Student: The target is a GGDEF domain-containing protein from Intestinimonas butyriciproducens.

Target sequence: MILAAVYVGCMVMISIEQEKNRISIQRELEKQHFQVEALTDSLTGVGNRQAFQQMMDTLAGEGPEPEYSMSILDLDNFKEVNDTQGHMQGERYLRELGNVLQKTRLGAAYRFGGDEFCILFRSRTKSQLCEACQDIQHSFSEATLSRELEQVTISFGVAVHQPGVGPAELLRRADTALYQAKKARGSICFCQA

Starting minibinder: PPPPMSPEGRRLMDQIDRVLDRMEARRANPGGLDPAERRALDAADKARLRELMARLPPELGNIVIVLPDDGGPLTPDRRR

Folding the sequences together gives this model.
Amino acid sequence: MILAAVYVGCMVMISIEQEKNRISIQRELEKQHFQVEALTDSLTGVGNRQAFQQMMDTLAGEGPEPEYSMSILDLDNFKEVNDTQGHMQGERYLRELGNVLQKTRLGAAYRFGGDEFCILFRSRTKSQLCEACQDIQHSFSEATLSRELEQVTISFGVAVHQPGVGPAELLRRADTALYQAKKARGSICFCQA
Amino acid sequence: PPPPMSPEGRRLMDQIDRVLDRMEARRANPGGLDPAERRALDAADKARLRELMARLPPELGNIVIVLPDDGGPLTPDRRR
Repeated sequence: MILAAVYVGCMVMISIEQEKNRISIQRELEKQHFQVEALTDSLTGVGNRQAFQQMMDTLAGEGPEPEYSMSILDLDNFKEVNDTQGHMQGERYLRELGNVLQKTRLGAAYRFGGDEFCILFRSRTKSQLCEACQDIQHSFSEATLSRELEQVTISFGVAVHQPGVGPAELLRRADTALYQAKKARGSICFCQA
Repeated sequence: PPPPMSPEGRRLMDQIDRVLDRMEARRANPGGLDPAERRALDAADKARLRELMARLPPELGNIVIVLPDDGGPLTPDRRR
């Protein structure tokens, strides 16, 4: 009698603990799902501005020898695309660029808003960065052609990794380089320290 | 869009990268060189960069390089 009551009590306690664990795991999975949605640009599938800020904060904490480069890019004449083809057609260009950026496997991509994106590259030489940007340009041209969209070029500003240069300064250099790239349109501009 | 980078284009970009690295190393470690000597080496390296940029094949015709010391962006030679 007493031994059977203790056994049943232990089984009930085990069952309660298992249900608590299941609920805790379920809530953690739901939390992770909401966090992913909060960090993803819904139109393009790349990281959003919040994800970009988290990446920047992480890089700032990595210490004195980071090995990363940054590129800021945008679509040439995108305002004209929206003005002449409509906002809905402009979104098709952004979706195709997002698809290209997700498939490159060359770096993590983020959308700031509008037609501006950032790419974080790890452990790449200048030749490899140049090739990566050209691959994006080529893939985007093929994607827009296959969708029967007009050709739109991409300008890149690239800031190459340097010892002692933090992520905020690297981003500023990438932005300066992008400004130069847009003067020629479809250019890949490297800002040397 | 330009075609993919050729083996020759990659080789030229690697040479450009080496010249840029040399210029950066000289700038970061200014000891040991007289200022006129530094200017002469910098000028020679800039001339080398212009020569290499001018030889870039068409698929690299959209490459631009900005140097920190003011000289304006370097572009492939377009025959002025």

Tutor: All structures and binding effects here are predicted, not measured, and may be mistaken.

Student: Is Met13Leu/Glu24His/Leu60Ser/Ile65Ser a predicted improvement or a regression from the starting binder?

Tutor: A large regression, so the start remains the parent sequence. In its first helix, Met13 rests on target Cys130, and Glu24 hydrogen-bonds to target Gln162 and Gln192. Loop residue Leu60 and strand residue Ile65 only graze the target. The variant has no reliable pose, and no single replacement can be blamed.

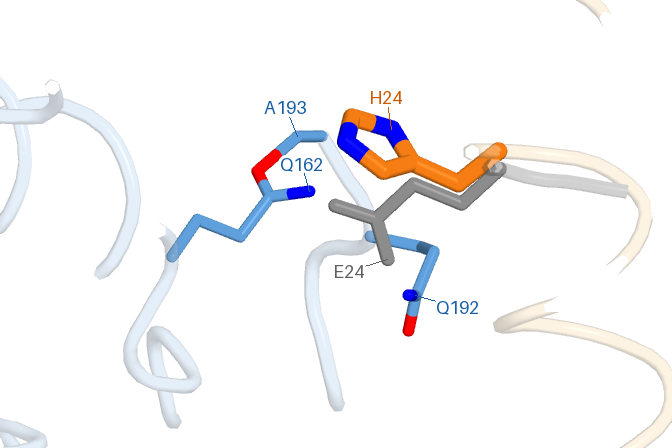
Glu24His overlaid on the parent's pose near target Gln162, Gln192 and Ala193, with the old side chain gray, the new one orange and target residues blue. These views use one predicted model apiece and draw its polar contacts as dashes; the text counts only contacts that most of the models share.

Student: How does Leu60Pro alone compare with the parent sequence?

Tutor: It probably underperforms, and its placement is uncertain. Leu60 only brushes target Cys130 and Gln134, but proline restricts the backbone and may distort this loop.

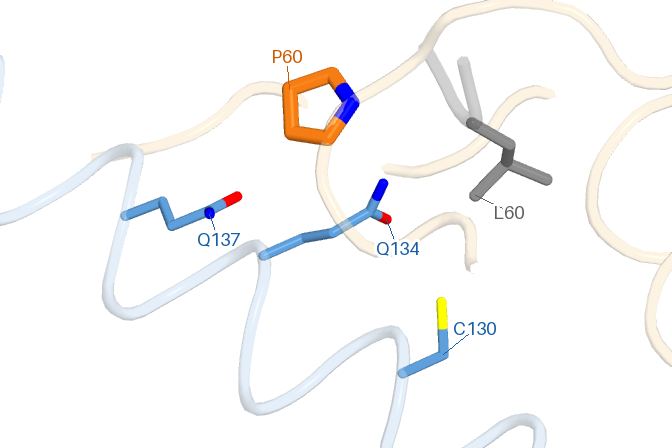
Leu60Pro overlaid on the parent's pose near target Cys130, Gln134 and Gln137.

Student: Does Val64Leu help or hurt?

Tutor: It is predicted to hurt, leaving no dependable pose. Binder Val64 lies against target Cys189, and its backbone hydrogen-bonds with target Ile188 and Phe190, pairing strand with strand. Leucine's differently branched shape may fit poorly there.

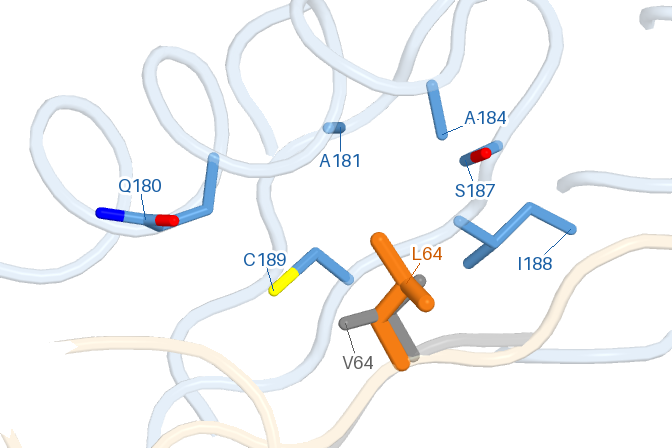
Val64Leu beside target Gln180, Ala184, Ser187, Ile188 and Cys189.

Student: Does the binder bind better with Ile63Leu?

Tutor: No, far worse in the prediction, with no settled pose. Ile63, on the same binder strand, nestles against target Cys130, Ile188 and Phe190. Leucine is similarly hydrophobic, so this patch seems to need isoleucine's shape or its preference for strands.

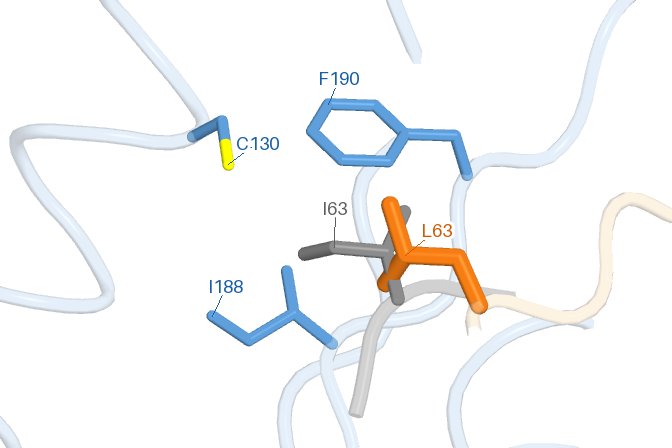
Ile63Leu overlaid on the parent's pose near target Cys130, Ile188 and Phe190.

Student: What verdict would you give Val66Tyr?

Tutor: Favourable; predicted binding goes up, and this becomes the parent sequence. Valine touches target Gln180, while tyrosine also reaches target Thr176 and Cys191 and keeps the backbone bonds to Phe190 and Gln192. Binder Ile65 and Leu67 settle onto the target too, though Glu24 loses its hydrogen bonds. The broad ring plausibly covers this surface better.

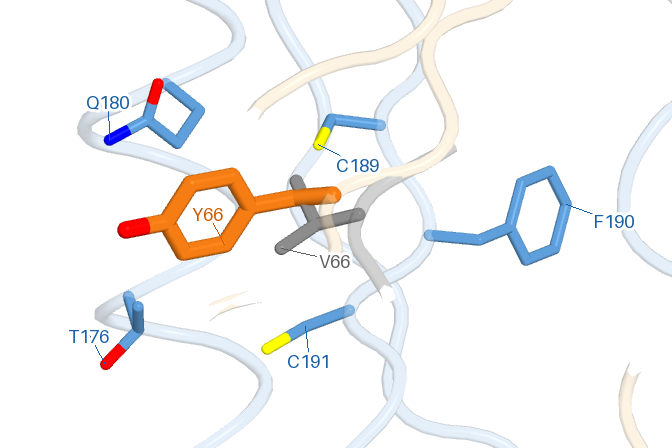
Val66Tyr beside target Thr176, Gln180, Cys189, Phe190 and Cys191.

Student: Is Glu24Asp an improvement or a regression?

Tutor: Neither; it is predicted to perform on par and is not kept. The shorter acid trades contact with target Gln162 for packing and a hydrogen bond with target Gln192, apparently an even exchange.

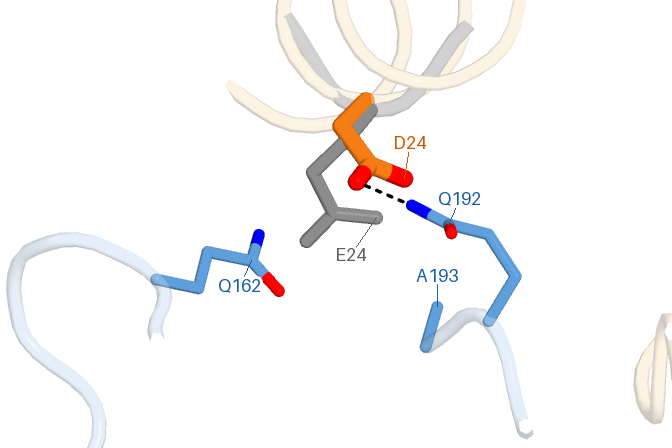
Glu24Asp beside target Gln162, Gln192 and Ala193.

Student: How do you evaluate Leu67Asn?

Tutor: It probably falls short of the parent sequence. Like leucine, this strand asparagine touches target Gln192, and it adds a hydrogen bond to that residue's backbone. However, binder Glu59 and Asn62 lose their bonds to target Gln134 and Gln137, which may outweigh the gain.

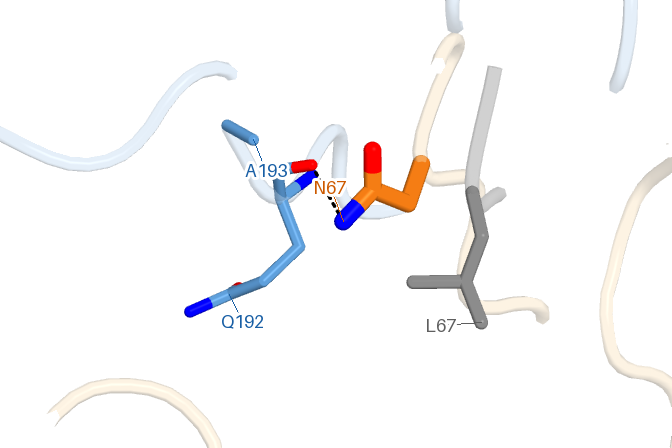
Leu67Asn beside target Gln192 and Ala193.

Student: Does Leu20Met/Glu24Gln/Leu60Val/Pro68Asp help or hurt?

Tutor: It hurts predicted binding. Binder Met20 keeps leucine's contacts with target Lys126 and Gln192, Gln24 gains a hydrogen bond to target Gln162, and Val60 gains a backbone bond to target Gln134. But Asp68 gives up proline's packing on target Cys191, and binder Glu59 and Asn62 lose hydrogen bonds. This round cannot separate those effects.

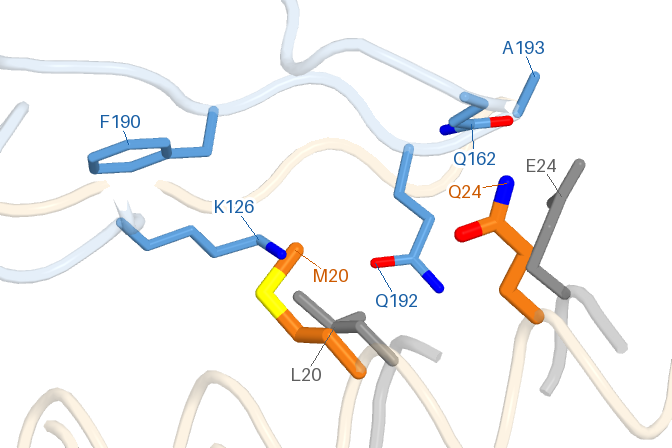
Leu20Met/Glu24Gln beside target Lys126, Gln162, Phe190, Gln192 and Ala193.

Student: Is binding better with Ile65Met?

Tutor: No, it is predicted to be much worse, with no trustworthy pose. Binder Ile65 now leans on target Phe190. A branched residue may brace the pairing strand better than flexible methionine, which would also fit the result with serine in the opening round.

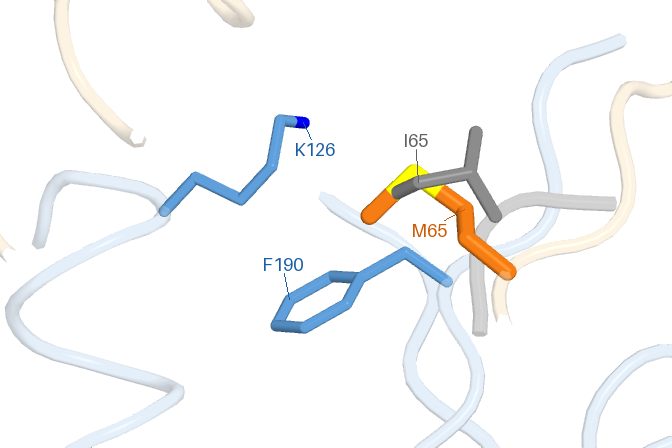
Ile65Met overlaid on the parent's pose near target Lys126 and Phe190.

Student: What is your verdict on Pro73Thr?

Tutor: Favourable; computed binding rises, and the replacement joins the parent sequence. In the binder's second strand, proline scarcely reaches target Gln180, whereas threonine packs against it. Threonine also suits strands better, which may contribute.

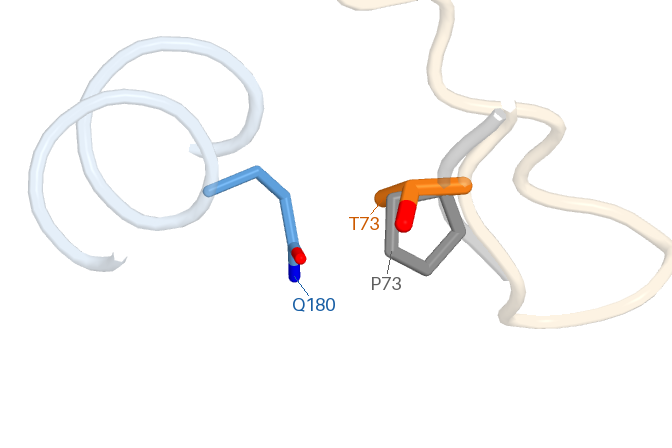
Pro73Thr beside target Gln180.

Student: Is Pro4Arg an improvement or a regression?

Tutor: Neither; the prediction is level, so the parent sequence stands. Proline, in the binder's N-terminal tail, has no lasting target contact. Arginine forms a salt bridge with target Asp135, but an exposed charge pair on a tail may be worth little.

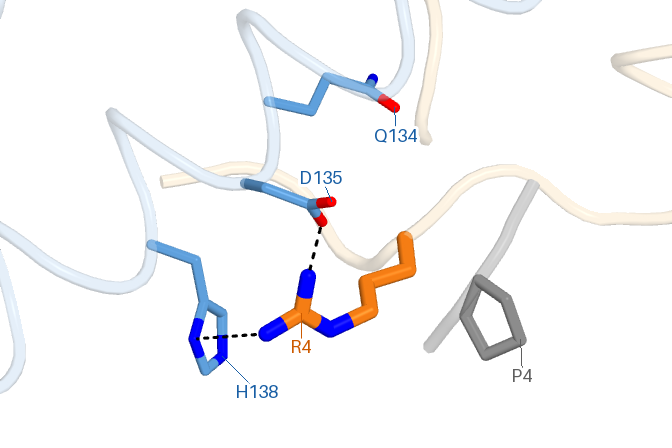
Pro4Arg beside target Gln134, Asp135 and His138.

Student: How does Glu59Asp compare with the parent sequence?

Tutor: It probably underperforms by a wide margin. The backbone hydrogen bond from binder position 59 to target Gln134 disappears, although Leu60 picks one up. Binder Asn62 also loses its bond to the backbone of target Gly186. The charge is unchanged, so the shorter side chain may be shifting the loop.

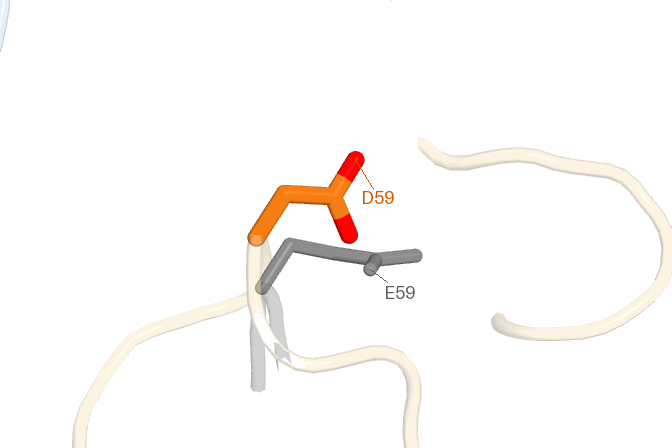
Glu59Asp, with no target residue near enough to be drawn.

Student: Does Tyr66Leu help or hurt?

Tutor: It is expected to hurt. Leucine retains the backbone pairing and touches the same target residues, Thr176, Gln180 and Cys191, so its own contacts don't explain the drop. Binder Leu67 and Pro68 do slip off target Gln192 and Cys191. With valine also behind tyrosine, the larger ring seems to matter.

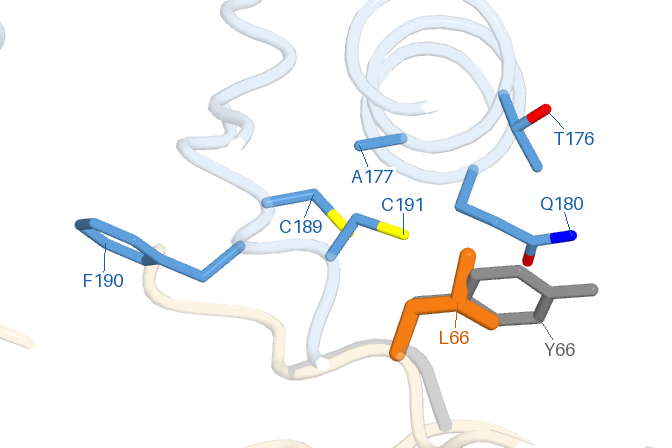
Tyr66Leu beside target Thr176, Gln180, Cys189, Phe190 and Cys191.

Student: Does the binder bind better with Asp17Trp/Ala28Gln/Leu52Ile/Pro68Glu?

Tutor: Yes, better in the prediction, and all four enter the parent sequence. On the first helix, Trp17 gives up aspartate's salt bridge with target Lys126 but still lies against it, reaches target Phe190 and hydrogen-bonds to target Ser127. Binder Gln28 bonds to the backbone of target Pro163, where alanine had no steady contact. Position 52, in the second helix, stays off the target.

Binder Glu68 keeps proline's contact with target Cys191, adds a salt bridge to target Arg172 and extends the backbone pairing at Gln192. Any of these may contribute, since none is tested alone.

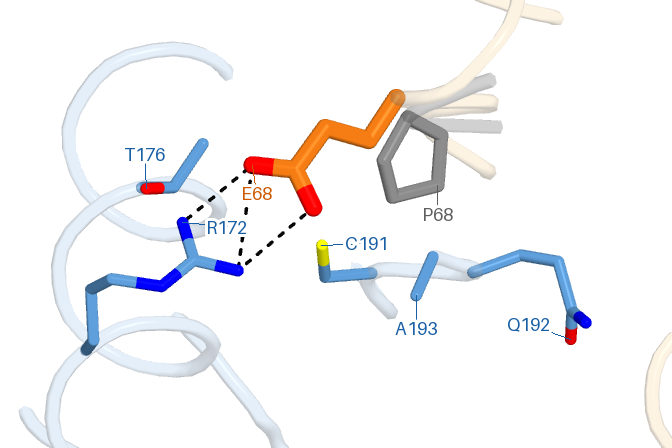
Pro68Glu beside target Arg172, Thr176, Cys191, Gln192 and Ala193.

Student: What verdict does Pro1Lys get?

Tutor: Neutral; predicted binding is flat, and it is not adopted. The binder's first residue goes from no stable contact to a backbone hydrogen bond with target Glu142. A chain end may be too mobile to profit from it.

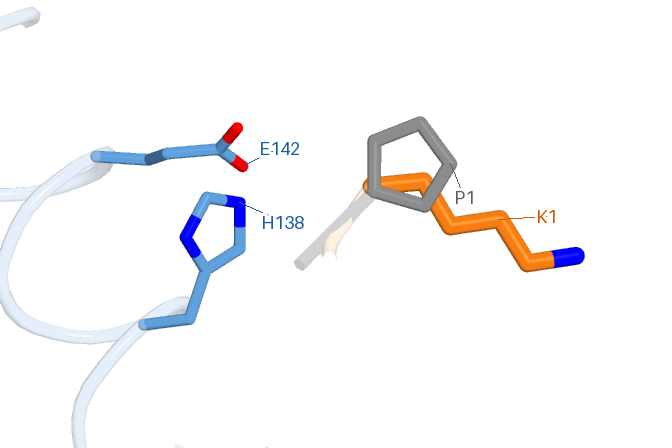
Pro1Lys beside target His138 and Glu142.

Student: Is Val64His an improvement or a regression?

Tutor: A predicted improvement, giving a new parent sequence. Histidine keeps valine's backbone pairing and its contact with target Cys189, and adds target Ser187. Binder Met13 gains contact with target Cys130, while Met5 and Ile63 lose it and Ile65 eases off target Phe190. Since leucine fares worse here, the flat, polar ring probably matters more than added bulk.

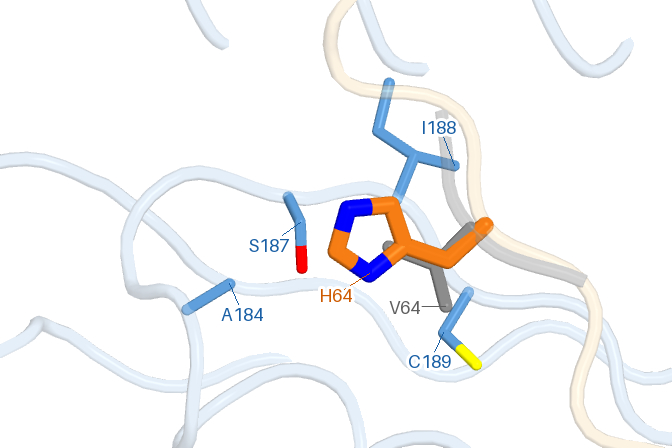
Val64His beside target Ala184, Ser187, Ile188 and Cys189.

Student: How do you evaluate Asp14Gly?

Tutor: It probably matches the parent sequence, which stays as it is. By now this helix aspartate only skims target Ser127, and glycine makes no lasting contact, so there seems little to lose.

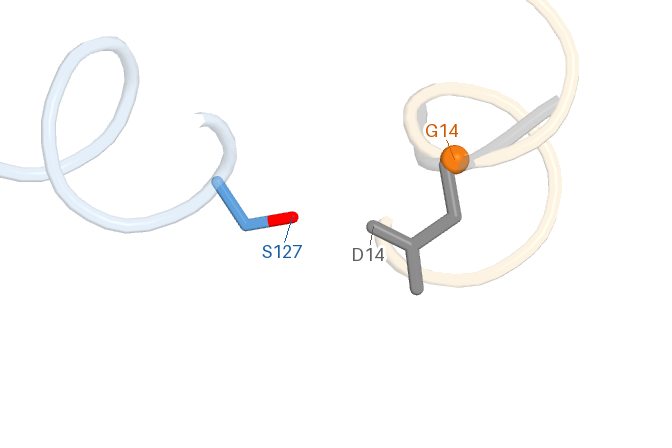
Asp14Gly beside target Ser127.

Student: Does Leu60Thr help or hurt?

Tutor: It hurts predicted binding badly. Both side chains merely brush target Gln134, so direct contact doesn't explain it. Elsewhere, binder Met5 loses its backbone bond to target Glu131, and Met13 leaves target Cys130. Every variant replacing Leu60 does worse, suggesting that it supports the binder's own shape.

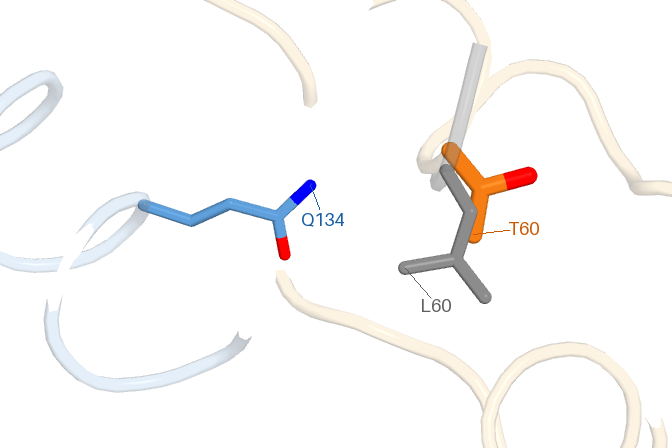
Leu60Thr beside target Gln134.

Student: Which design comes out best overall?

Tutor: The one carrying Asp17Trp/Ala28Gln/Leu52Ile/Val64His/Val66Tyr/Pro68Glu/Pro73Thr. It is predicted to bind far better than the start, with a confidently modelled interface.

Final sequence: PPPPMSPEGRRLMDQIWRVLDRMEARRQNPGGLDPAERRALDAADKARLREIMARLPPELGNIHIYLEDDGGTLTPDRRR

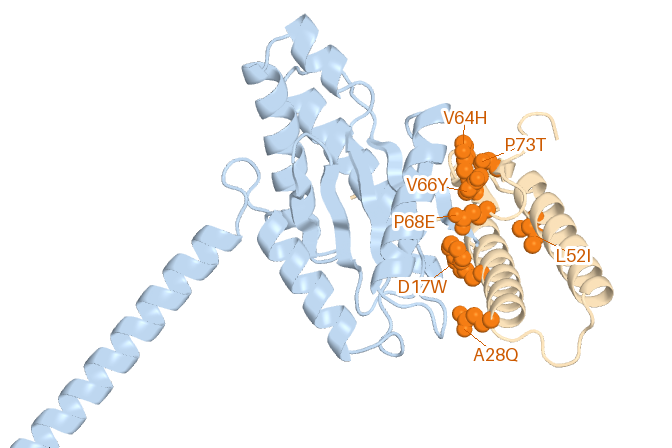
The final complex, with the target pale blue, the binder pale orange and side chains that differ from the start as orange spheres.

Student: So what does this target want from a binder?

Tutor: The predictions favor a strand whose backbone pairs with target Ile188, Phe190 and Gln192. Along it, they prefer isoleucine at binder positions 63 and 65, a polar ring at 64 against target Ser187 and Cys189, tyrosine at 66 over target Thr176 and Gln180, and leucine at 67. Threonine beats proline at 73.

The preceding binder loop does best with Glu59 and Leu60, and with Asn62 bonding to target Gln137 and Gly186. The first helix pairs Arg10, Asp21 and Glu24 with target Glu131, Lys126 and Arg173, and sets Met13 on target Cys130. Binder Trp17 against target Phe190, Gln28 by target Pro163 and Glu68 facing target Arg172 are supported only as part of a group.

The predictions argue against assuming that similar residues are interchangeable in the strand or its loop, or that Leu60 is dispensable because it makes so little contact. Extra polar contacts from the N-terminal tail bring no predicted gain.